Researcher: The target is the thiol:disulfide interchange protein DsbA/DsbL from an unclassified Salinisphaera.

Target sequence: MARFPRRPARSGHLATVLATALVVLGLPLTGHAEPAGFQPGVHFRALDPPVATRSGDHIEVLDFFAYSCRHCYIFEPILAQWALRLPDDVVLRRVPLTTGPGGDLHVRLFYTAEALGVIDRLHTNIFEAVLRQGRPLQTRADIRAFLVEHGVDGDDFDRVFDSPAIDKRINAAFLISQGYGVRTTPTMGVDGHYFADPVPARTYQRFLQVIDFLVQRRRDAGS

Starting minibinder: DEDFTPEELFEMLKEFIEYFKENVDDDEALEYFEEQKEEVDKDDPEAIENIIAEVVAFLEFFSNR

In silico complex, binder last:
């Protein structure tokens, strides 16, 4: 468990200690929920034909998102916590979509930050800029300024952002999203065989239980 | 045998959301959690626990930034 923020709350430390103690006393945050009756056509859909994966022997889980997507922003911390517990045979990859205002430049921002090795650090900062800080990041100049503010060398940005290598990644992301038939965000794809969105599960925690169920189904199919 | 009742879980959910409100400057996330609290079936402990887990994940994520 990561520590709570350092700043003292205006309410007393007792509420903070009680909240932390309740977590430590084992609320079933990671419990083995009984396998609910997750139903095809309700909680998930099968792909026919399947989409090829790019993760070798690993079970590939895709997170389809957009930086303008409020639900994706809320989902990200919950997904990140889930990802810390992934088995060795599962890989999570993020796939940005061009949907929403400035989406094509947001996709290019994502792959530029990935190519420069800073996406894991900045992914949430990009969400916050777009959704909370009034920085839509819809021009090259704004994206450059944002990345430079966060420690990216401006010359490295200039070399990478406009490069054909980024065009190729953008095209691959589009083709993958089309193959899964993604229409909403967040949506998760599983091993080229399934996709699901969080609405039928009602919470993101239960949505990730649907994903766990689908991962196990793929694992069983490979044995 | 020491499981929390749905009423106790809902009170804890309110406490976690109040802590969030006082310590995290994120109106988008707060609005989402308030809506989840308003919509949850108060007699369904699993549903309440899932929202608590989401708030905790968000709090944990924020403290690592």
């Amino acid at each position: 468990m990561a520590r709570f923020p350092r700043r003292p709350a205006r309410s007393g430390h007792l509420a903070t200690v009680l909240a932390t103690a309740l977590v430590v006393l084992g609320l079933p945050l990671t419990g083995h929920a009984e396998p609910a009756g997750f139903q095809p056509g309700v909680h998930f859909r099968a792909l026919d034909p399947p989409v090829a994966t790019r993760s070798g022997d690993h079970i590939e889980v895709l997170d389809f998102f957009a930086y303008s997507c409020r639900h994706c922003y809320i989902f990200e911390p919950i997904l990140a916590q889930w990802a810390l517990r992934l088995p060795d045979d599962v890989v999570l990859r993020r796939v940005p979509l061009t949907t929403g205002p400035g989406g094509d430049l947001h996709v290019r921002l994502f792959y530029t930050a990935e190519a420069l090795g800073v996406i894991d650090r900045l992914h949430t900062n990009i969400f916050e800029a777009v959704l909370r800080q009034g920085r839509p990041l819809q021009t090259r100049a704004d994206i450059r300024a944002f990345l430079v503010e966060h420690g990216v060398d401006g010359d490295d940005f200039d070399r990478v952002f406009d490069s054909p290598a980024i065009d190729k990644r953008i095209n691959a992301a589009f083709l993958i999203s089309q193959g899964y038939g993604v229409r909403t965000t967040p949506t998760m794809g599983v091993d080229g065989h399934y996709f699901a969105d969080p609405v039928p599960a009602r919470t993101y925690q239960r949505f990730l239980q649907v994903i766990d169920f689908l991962v196990q189904r793929r694992r069983d199919a490979g044995s | 045998d020491e499981d929390f009742t749905p009423e106790e879980l809902f009170e804890m959910l309110k406490e976690f959301i109040e802590y969030f409100k006082e310590n995290v400057d994120d109106d988008e996330a707060l609005e989402y959690f308030e809506e989840q609290k308003e919509e949850v079936d108060k007699d369904d402990p699993e549903a309440i626990e899932n929202i608590i887990a989401e708030v905790v994940a968000f709090l944990e994520f924020f403290s690592n930034r």

Modeller: Every structure and outcome here comes from prediction, not from measurement.

Researcher: Does Q36->H, in the binder's second helix, hurt or help binding?

Modeller: It is predicted to hurt. The glutamine only grazes target R202 and T203, yet with histidine the binder cannot be placed reliably. Such light contacts don't explain the loss.

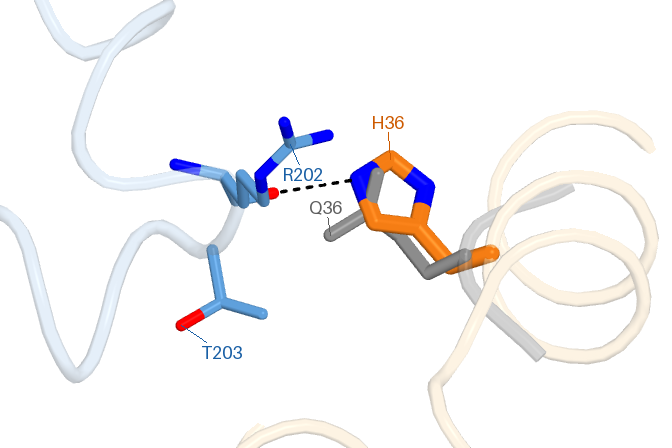
Binder Q36->H, with the old side chain in gray, the new one in orange, and target R202 and T203 in blue. In every panel, a dashed line is a polar contact in that particular model; a bond that most other predictions lack is treated as absent in the text.

Researcher: Is E22->T, in the first helix, an upgrade?

Modeller: No, more of a predicted sidegrade. The glutamate brushes target S11, while threonine finds no lasting partner and the binder shifts. There seems to be little to lose here, and the starting design remains the incumbent.

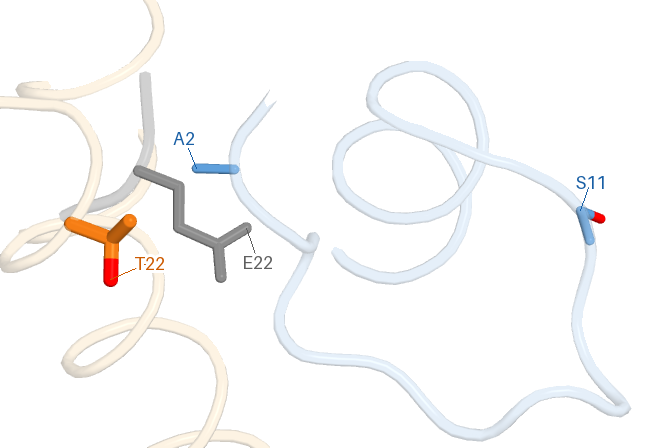
Binder E22->T, with target A2 and S11.

Researcher: With E54->L in the third helix, would the complex be more or less stable?

Modeller: Less stable, as modelled. The glutamate rests against target I78, Y204 and Q205 and hydrogen-bonds to the backbone of Y204 and Q205. A leucine side chain cannot accept those bonds, which may be why the mutant has no dependable placement.

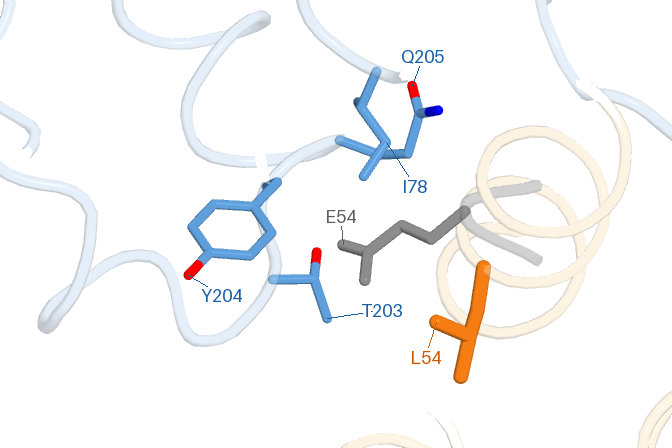
Binder E54->L overlaid on the earlier design's pose, with target I78, T203, Y204 and Q205.

Researcher: What does D26->E do to binding?

Modeller: Decline, by prediction. In the loop before the binder's second helix, D26 lies against target Y73 and R132, with a hydrogen bond to the tyrosine and a salt bridge to the arginine. Glutamate keeps the charge but gives no clear binding arrangement, so its extra length probably fits badly.

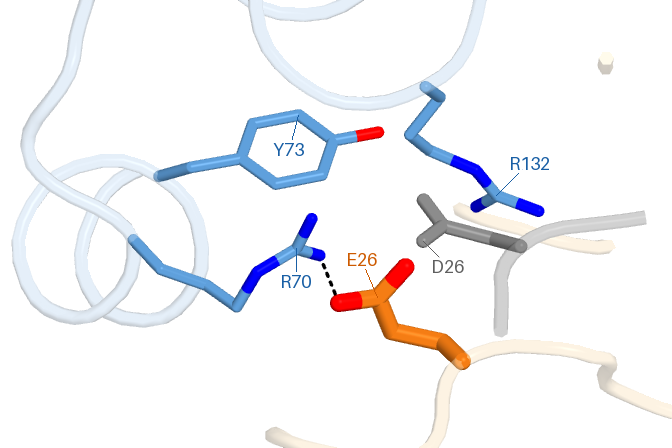
Binder D26->E, with target R70, Y73 and R132.

Researcher: How would you sort R65->H: stronger binder, weaker binder or no change?

Modeller: A weaker binder is expected. The binder's last residue touches target T124 and forms a salt bridge with E128. Histidine is shorter and mostly uncharged, so it likely loses that pairing, and the mutant's position on the target is uncertain.

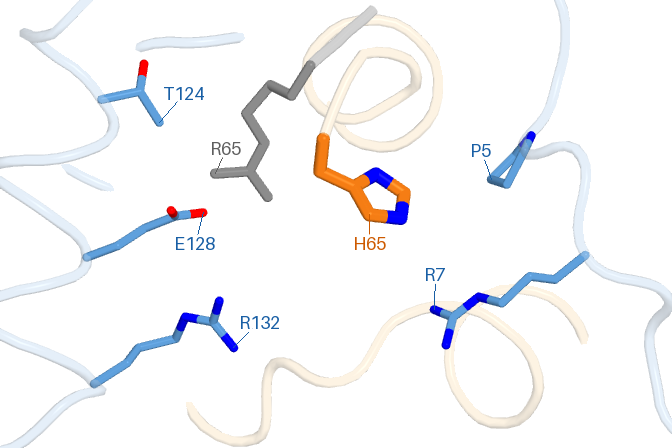
Binder R65->H overlaid on the earlier design's pose, with target T124, E128 and R132.

Researcher: Does E54->D help or hurt?

Modeller: It helps predicted binding greatly, and this mutant becomes the incumbent. Aspartate keeps the hydrogen bonds to the backbone of target Y204 and Q205 and still rests against I78 and Y204. Its packing against Q205 drops away, as does that of binder F58 against target Y73. A carboxylate suits the exposed backbone amides at the start of a helix, and the shorter one may seat the binder better, though the contacts alone don't explain so large a gain.

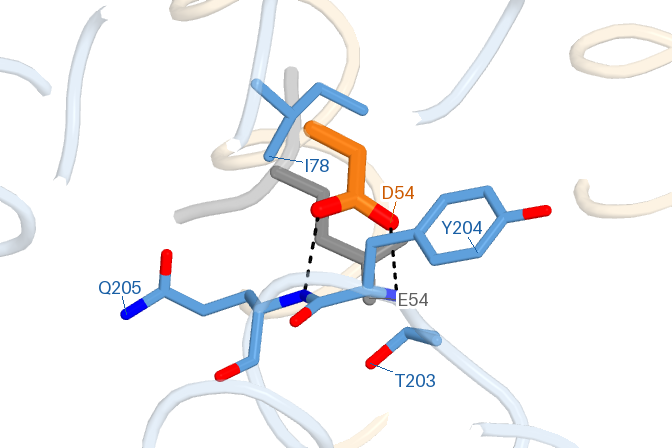
Binder E54->D, with target I78, T203, Y204 and Q205.

Researcher: Next door in the binder, is A53->E an upgrade?

Modeller: No, a computed downgrade. Alanine sits against target L25 and Q205. Glutamate keeps Q205 but trades L25 for L29 as the binder moves. A long, charged side chain is plausibly awkward beside these leucines.

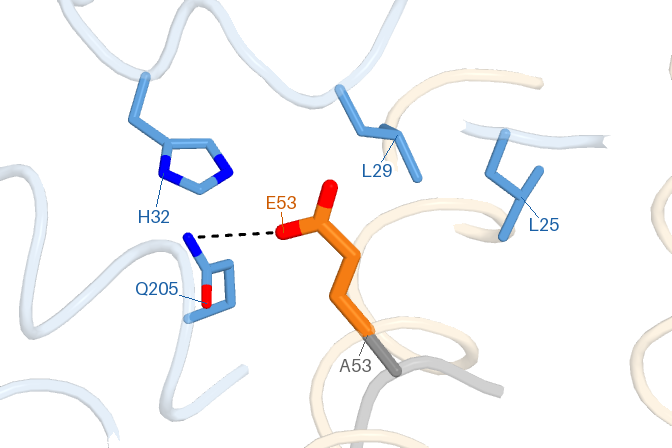
Binder A53->E, with target L25, L29, H32 and Q205.

Researcher: Would D27->E, at the start of the second helix, make the complex more or less stable?

Modeller: About equally stable in the prediction. Either acid only skims target R132, so the added reach appears to buy nothing. The incumbent keeps D27.

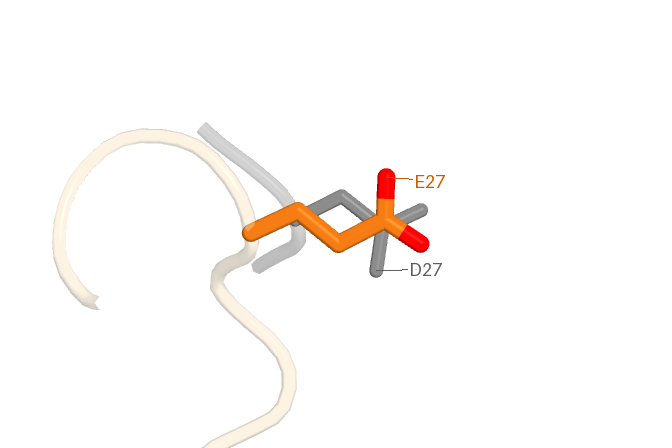
Binder D27->E, with no target residue near enough to draw.

Researcher: Give me a verdict on the effect of D26->N on binding.

Modeller: None, as predicted. Asparagine keeps the hydrogen bond and packing with target Y73 but lets go of R132. The binder shifts, and that arginine gains a salt bridge with binder D25 and contact with binder E28. Given the glutamate result, size seems to matter more than charge here, perhaps because neighbours can compensate. D26 stays.

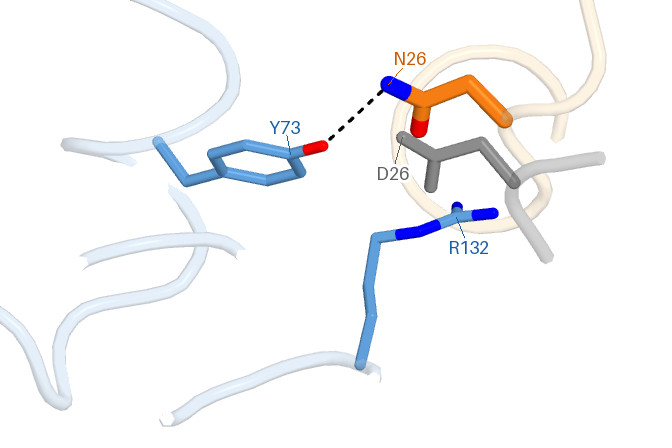
Binder D26->N, with target Y73 and R132.

Researcher: Is D25->W, in the same loop, a stronger binder, a weaker one or no change?

Modeller: A weaker binder, as computed. The backbone hydrogen bond to target R132 survives, but the binder repositions, bringing its E28, E49 and L59 against target Y73, L25 and L14, respectively. Those added contacts don't explain the decline. A bulky ring may simply suit the arginine's surroundings less than an acid does.

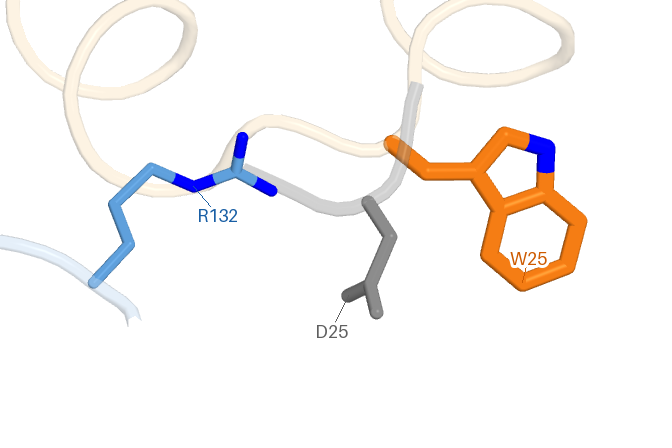
Binder D25->W, with target R132.

Researcher: Does Y19->V, in the first helix, hurt or help?

Modeller: Neither, in the prediction. The incumbent's tyrosine has no consistent partner, whereas valine meets target H13 and V17 in a shifted pose. The new contact brings no clear benefit and is not carried forward.

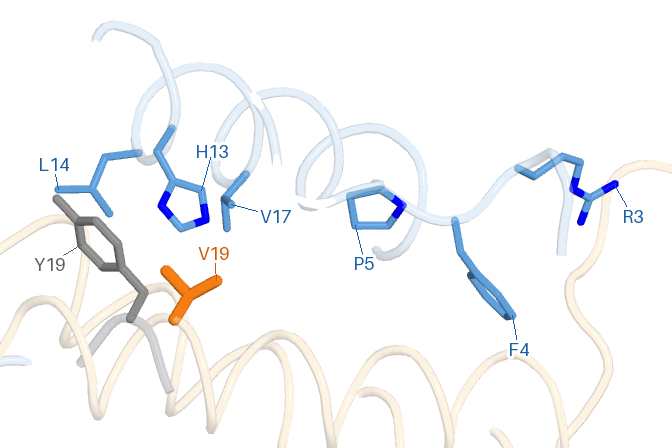
Binder Y19->V, with target H13, L14 and V17.

Researcher: Is Y19->I an upgrade?

Modeller: No, it is modelled as a sidegrade. Isoleucine lightly touches the target's F4, L14 and V17. The binder shifts, with its M12 reaching target L25 and its L59 reaching target L18. This position appears to tolerate both aromatic and branched side chains, and Y19 stays.

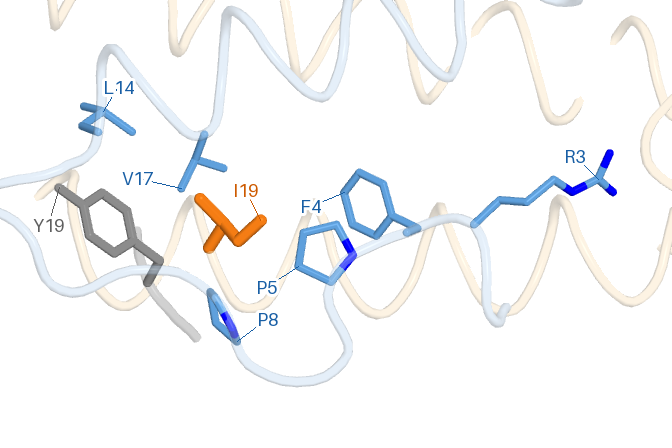
Binder Y19->I, with target F4, L14 and V17.

Researcher: If F61->W goes into the third helix, is the complex more or less stable?

Modeller: It is predicted to be less stable. Phenylalanine nestles among target P77, A80, Q81 and T124. Tryptophan keeps P77 and T124 but exchanges the others for Y73 and E128. As the pose changes, binder D26 loses its hold on target Y73 and pairs with R70, binder A57 leaves target Q81, and binder A29 and F33 meet target I74. The larger ring seems to push the interface out of register.

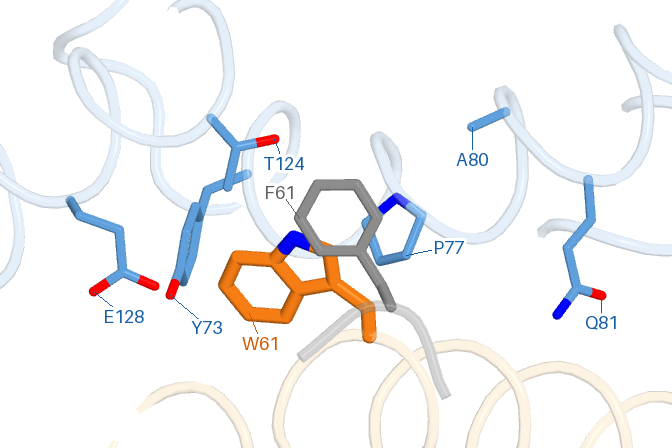
Binder F61->W, with target Y73, P77, A80, Q81, T124 and E128.

Researcher: What is your word for the binding consequence of E28->I, in the second helix?

Modeller: Improvement, by prediction, so it joins D54 in the incumbent. Glutamate offers a salt bridge to target R70. Isoleucine instead tucks against target R70, Y73, I74, L131 and R132, and in the adjusted pose binder D25 and D27 gain salt bridges to R132. The ring, aliphatic side chains and arginine stems likely form a greasy patch that rewards covering more than charge pairing.

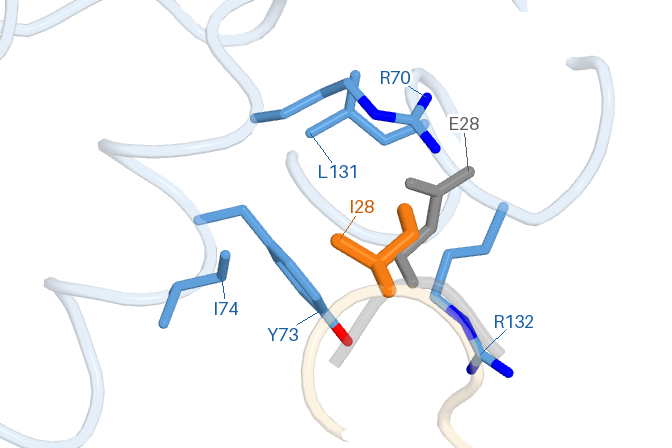
Binder E28->I, with target R70, Y73, I74, L131 and R132.

Researcher: With I28 in place, which bin takes D54->E: stronger, weaker or unchanged?

Modeller: Weaker, as modelled. Both acids contact target I78, Y204 and Q205 and make the same backbone hydrogen bonds. Elsewhere, binder F58 gains target I78 while binder Y32 loses target H71. Aspartate is favored in both backgrounds, which suggests that the spacing set by the shorter side chain matters.

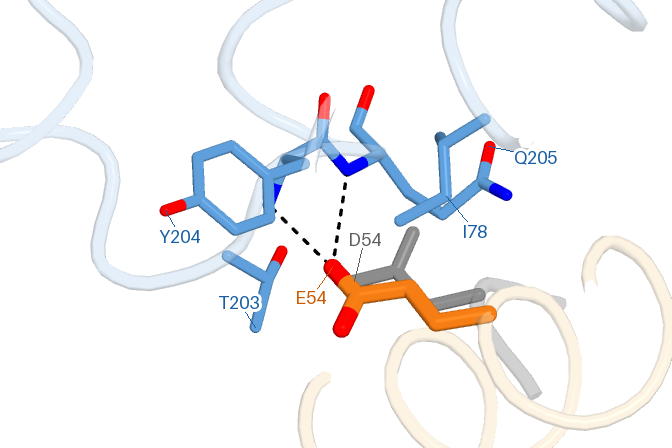
Binder D54->E, with target I78, T203, Y204 and Q205.

Researcher: Does I51->L, in the third helix, help or hurt?

Modeller: Neither is expected. Both isomers just reach target T203. Binder Y19 loses a hydrogen bond to the backbone of target L14, apparently at little cost. The incumbent keeps I51.

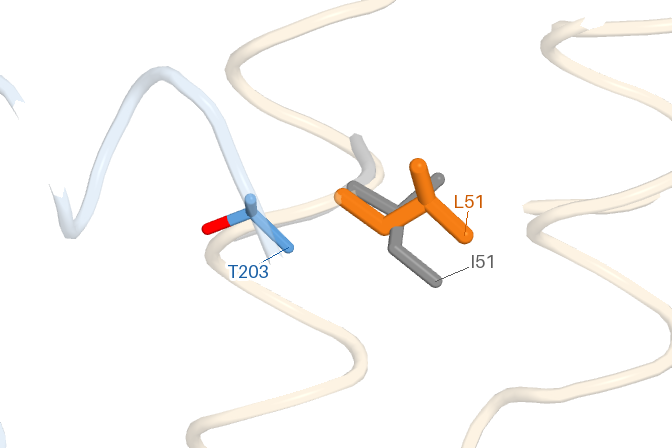
Binder I51->L, with target T203.

Researcher: Is D26->P an upgrade?

Modeller: No, a severe predicted downgrade. Aspartate ties the loop to target Y73 and R132, whereas the mutant has no convincing docked position. Proline's side chain supplies neither a hydrogen bond nor a charge, and its ring restricts the backbone, so it may also distort the loop.

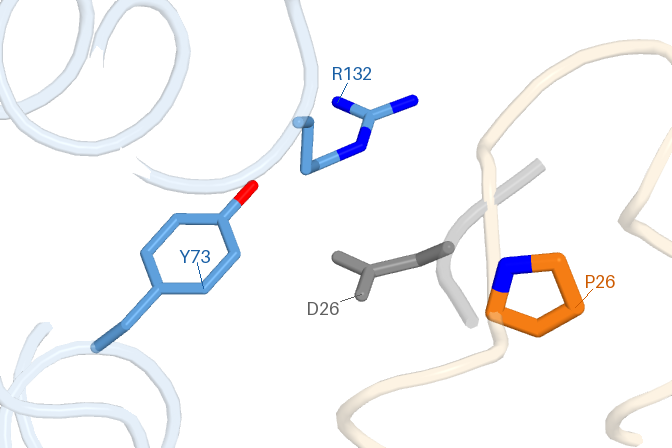
Binder D26->P, with target Y73 and R132.

Researcher: Would M12->I, in the first helix, leave the complex more or less stable?

Modeller: About equally stable, as computed. Both side chains lean on target V24, which seems content with either hydrophobic partner. Binder F4 gains contact with target V23, and binder E46 a salt bridge to target R206, without clear benefit. M12 stays.

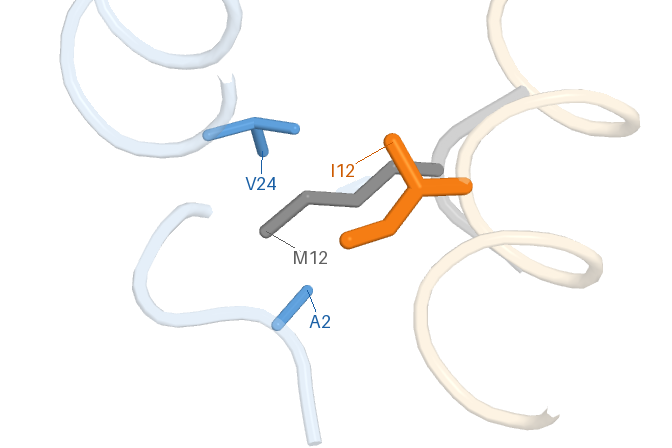
Binder M12->I, with target A2 and V24.

Researcher: Which design is best overall?

Modeller: The one carrying E54->D and E28->I. Its predicted binding is far better than the starting design's, and its interface is modelled with confidence.

Final sequence: DEDFTPEELFEMLKEFIEYFKENVDDDIALEYFEEQKEEVDKDDPEAIENIIADVVAFLEFFSNR

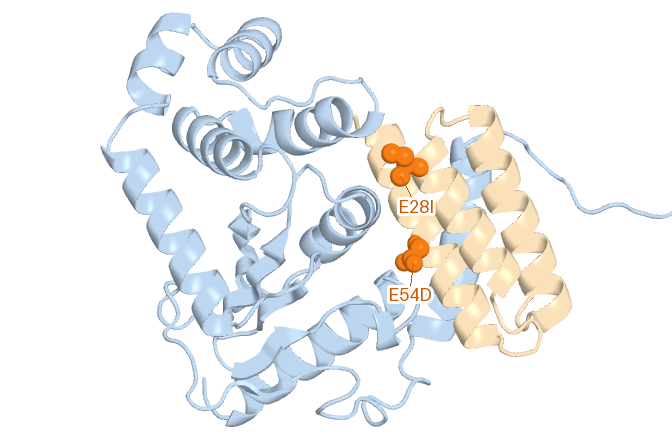
The final complex, with the target in pale blue, the binder in pale orange, and the side chains from E28->I and E54->D as orange spheres.

Researcher: What does this target want from a binder?

Modeller: The predictions favor a short acid at binder position 54, accepting hydrogen bonds from the backbone of target Y204 and Q205, and a hydrophobic side chain such as isoleucine at 28, covering the patch around target Y73, I74 and L131. At binder 26 they favor aspartate or asparagine bonded to target Y73, with acids nearby for target R132.

Along the binder's third helix and tail, they prefer small A53 beside target L25, F61 against target P77 and T124, and R65 paired with target E128. Binder Y32 and F58 also cover target I74, though no mutation tests them.

In the binder, the predictions argue against leucine or glutamate at 54, glutamate or proline at 26, glutamate at 53, tryptophan at 25 or 61, and histidine at 36 or 65. The first-helix mutations make little difference even when they add contacts, so fit at the key positions appears to matter more than extra contact.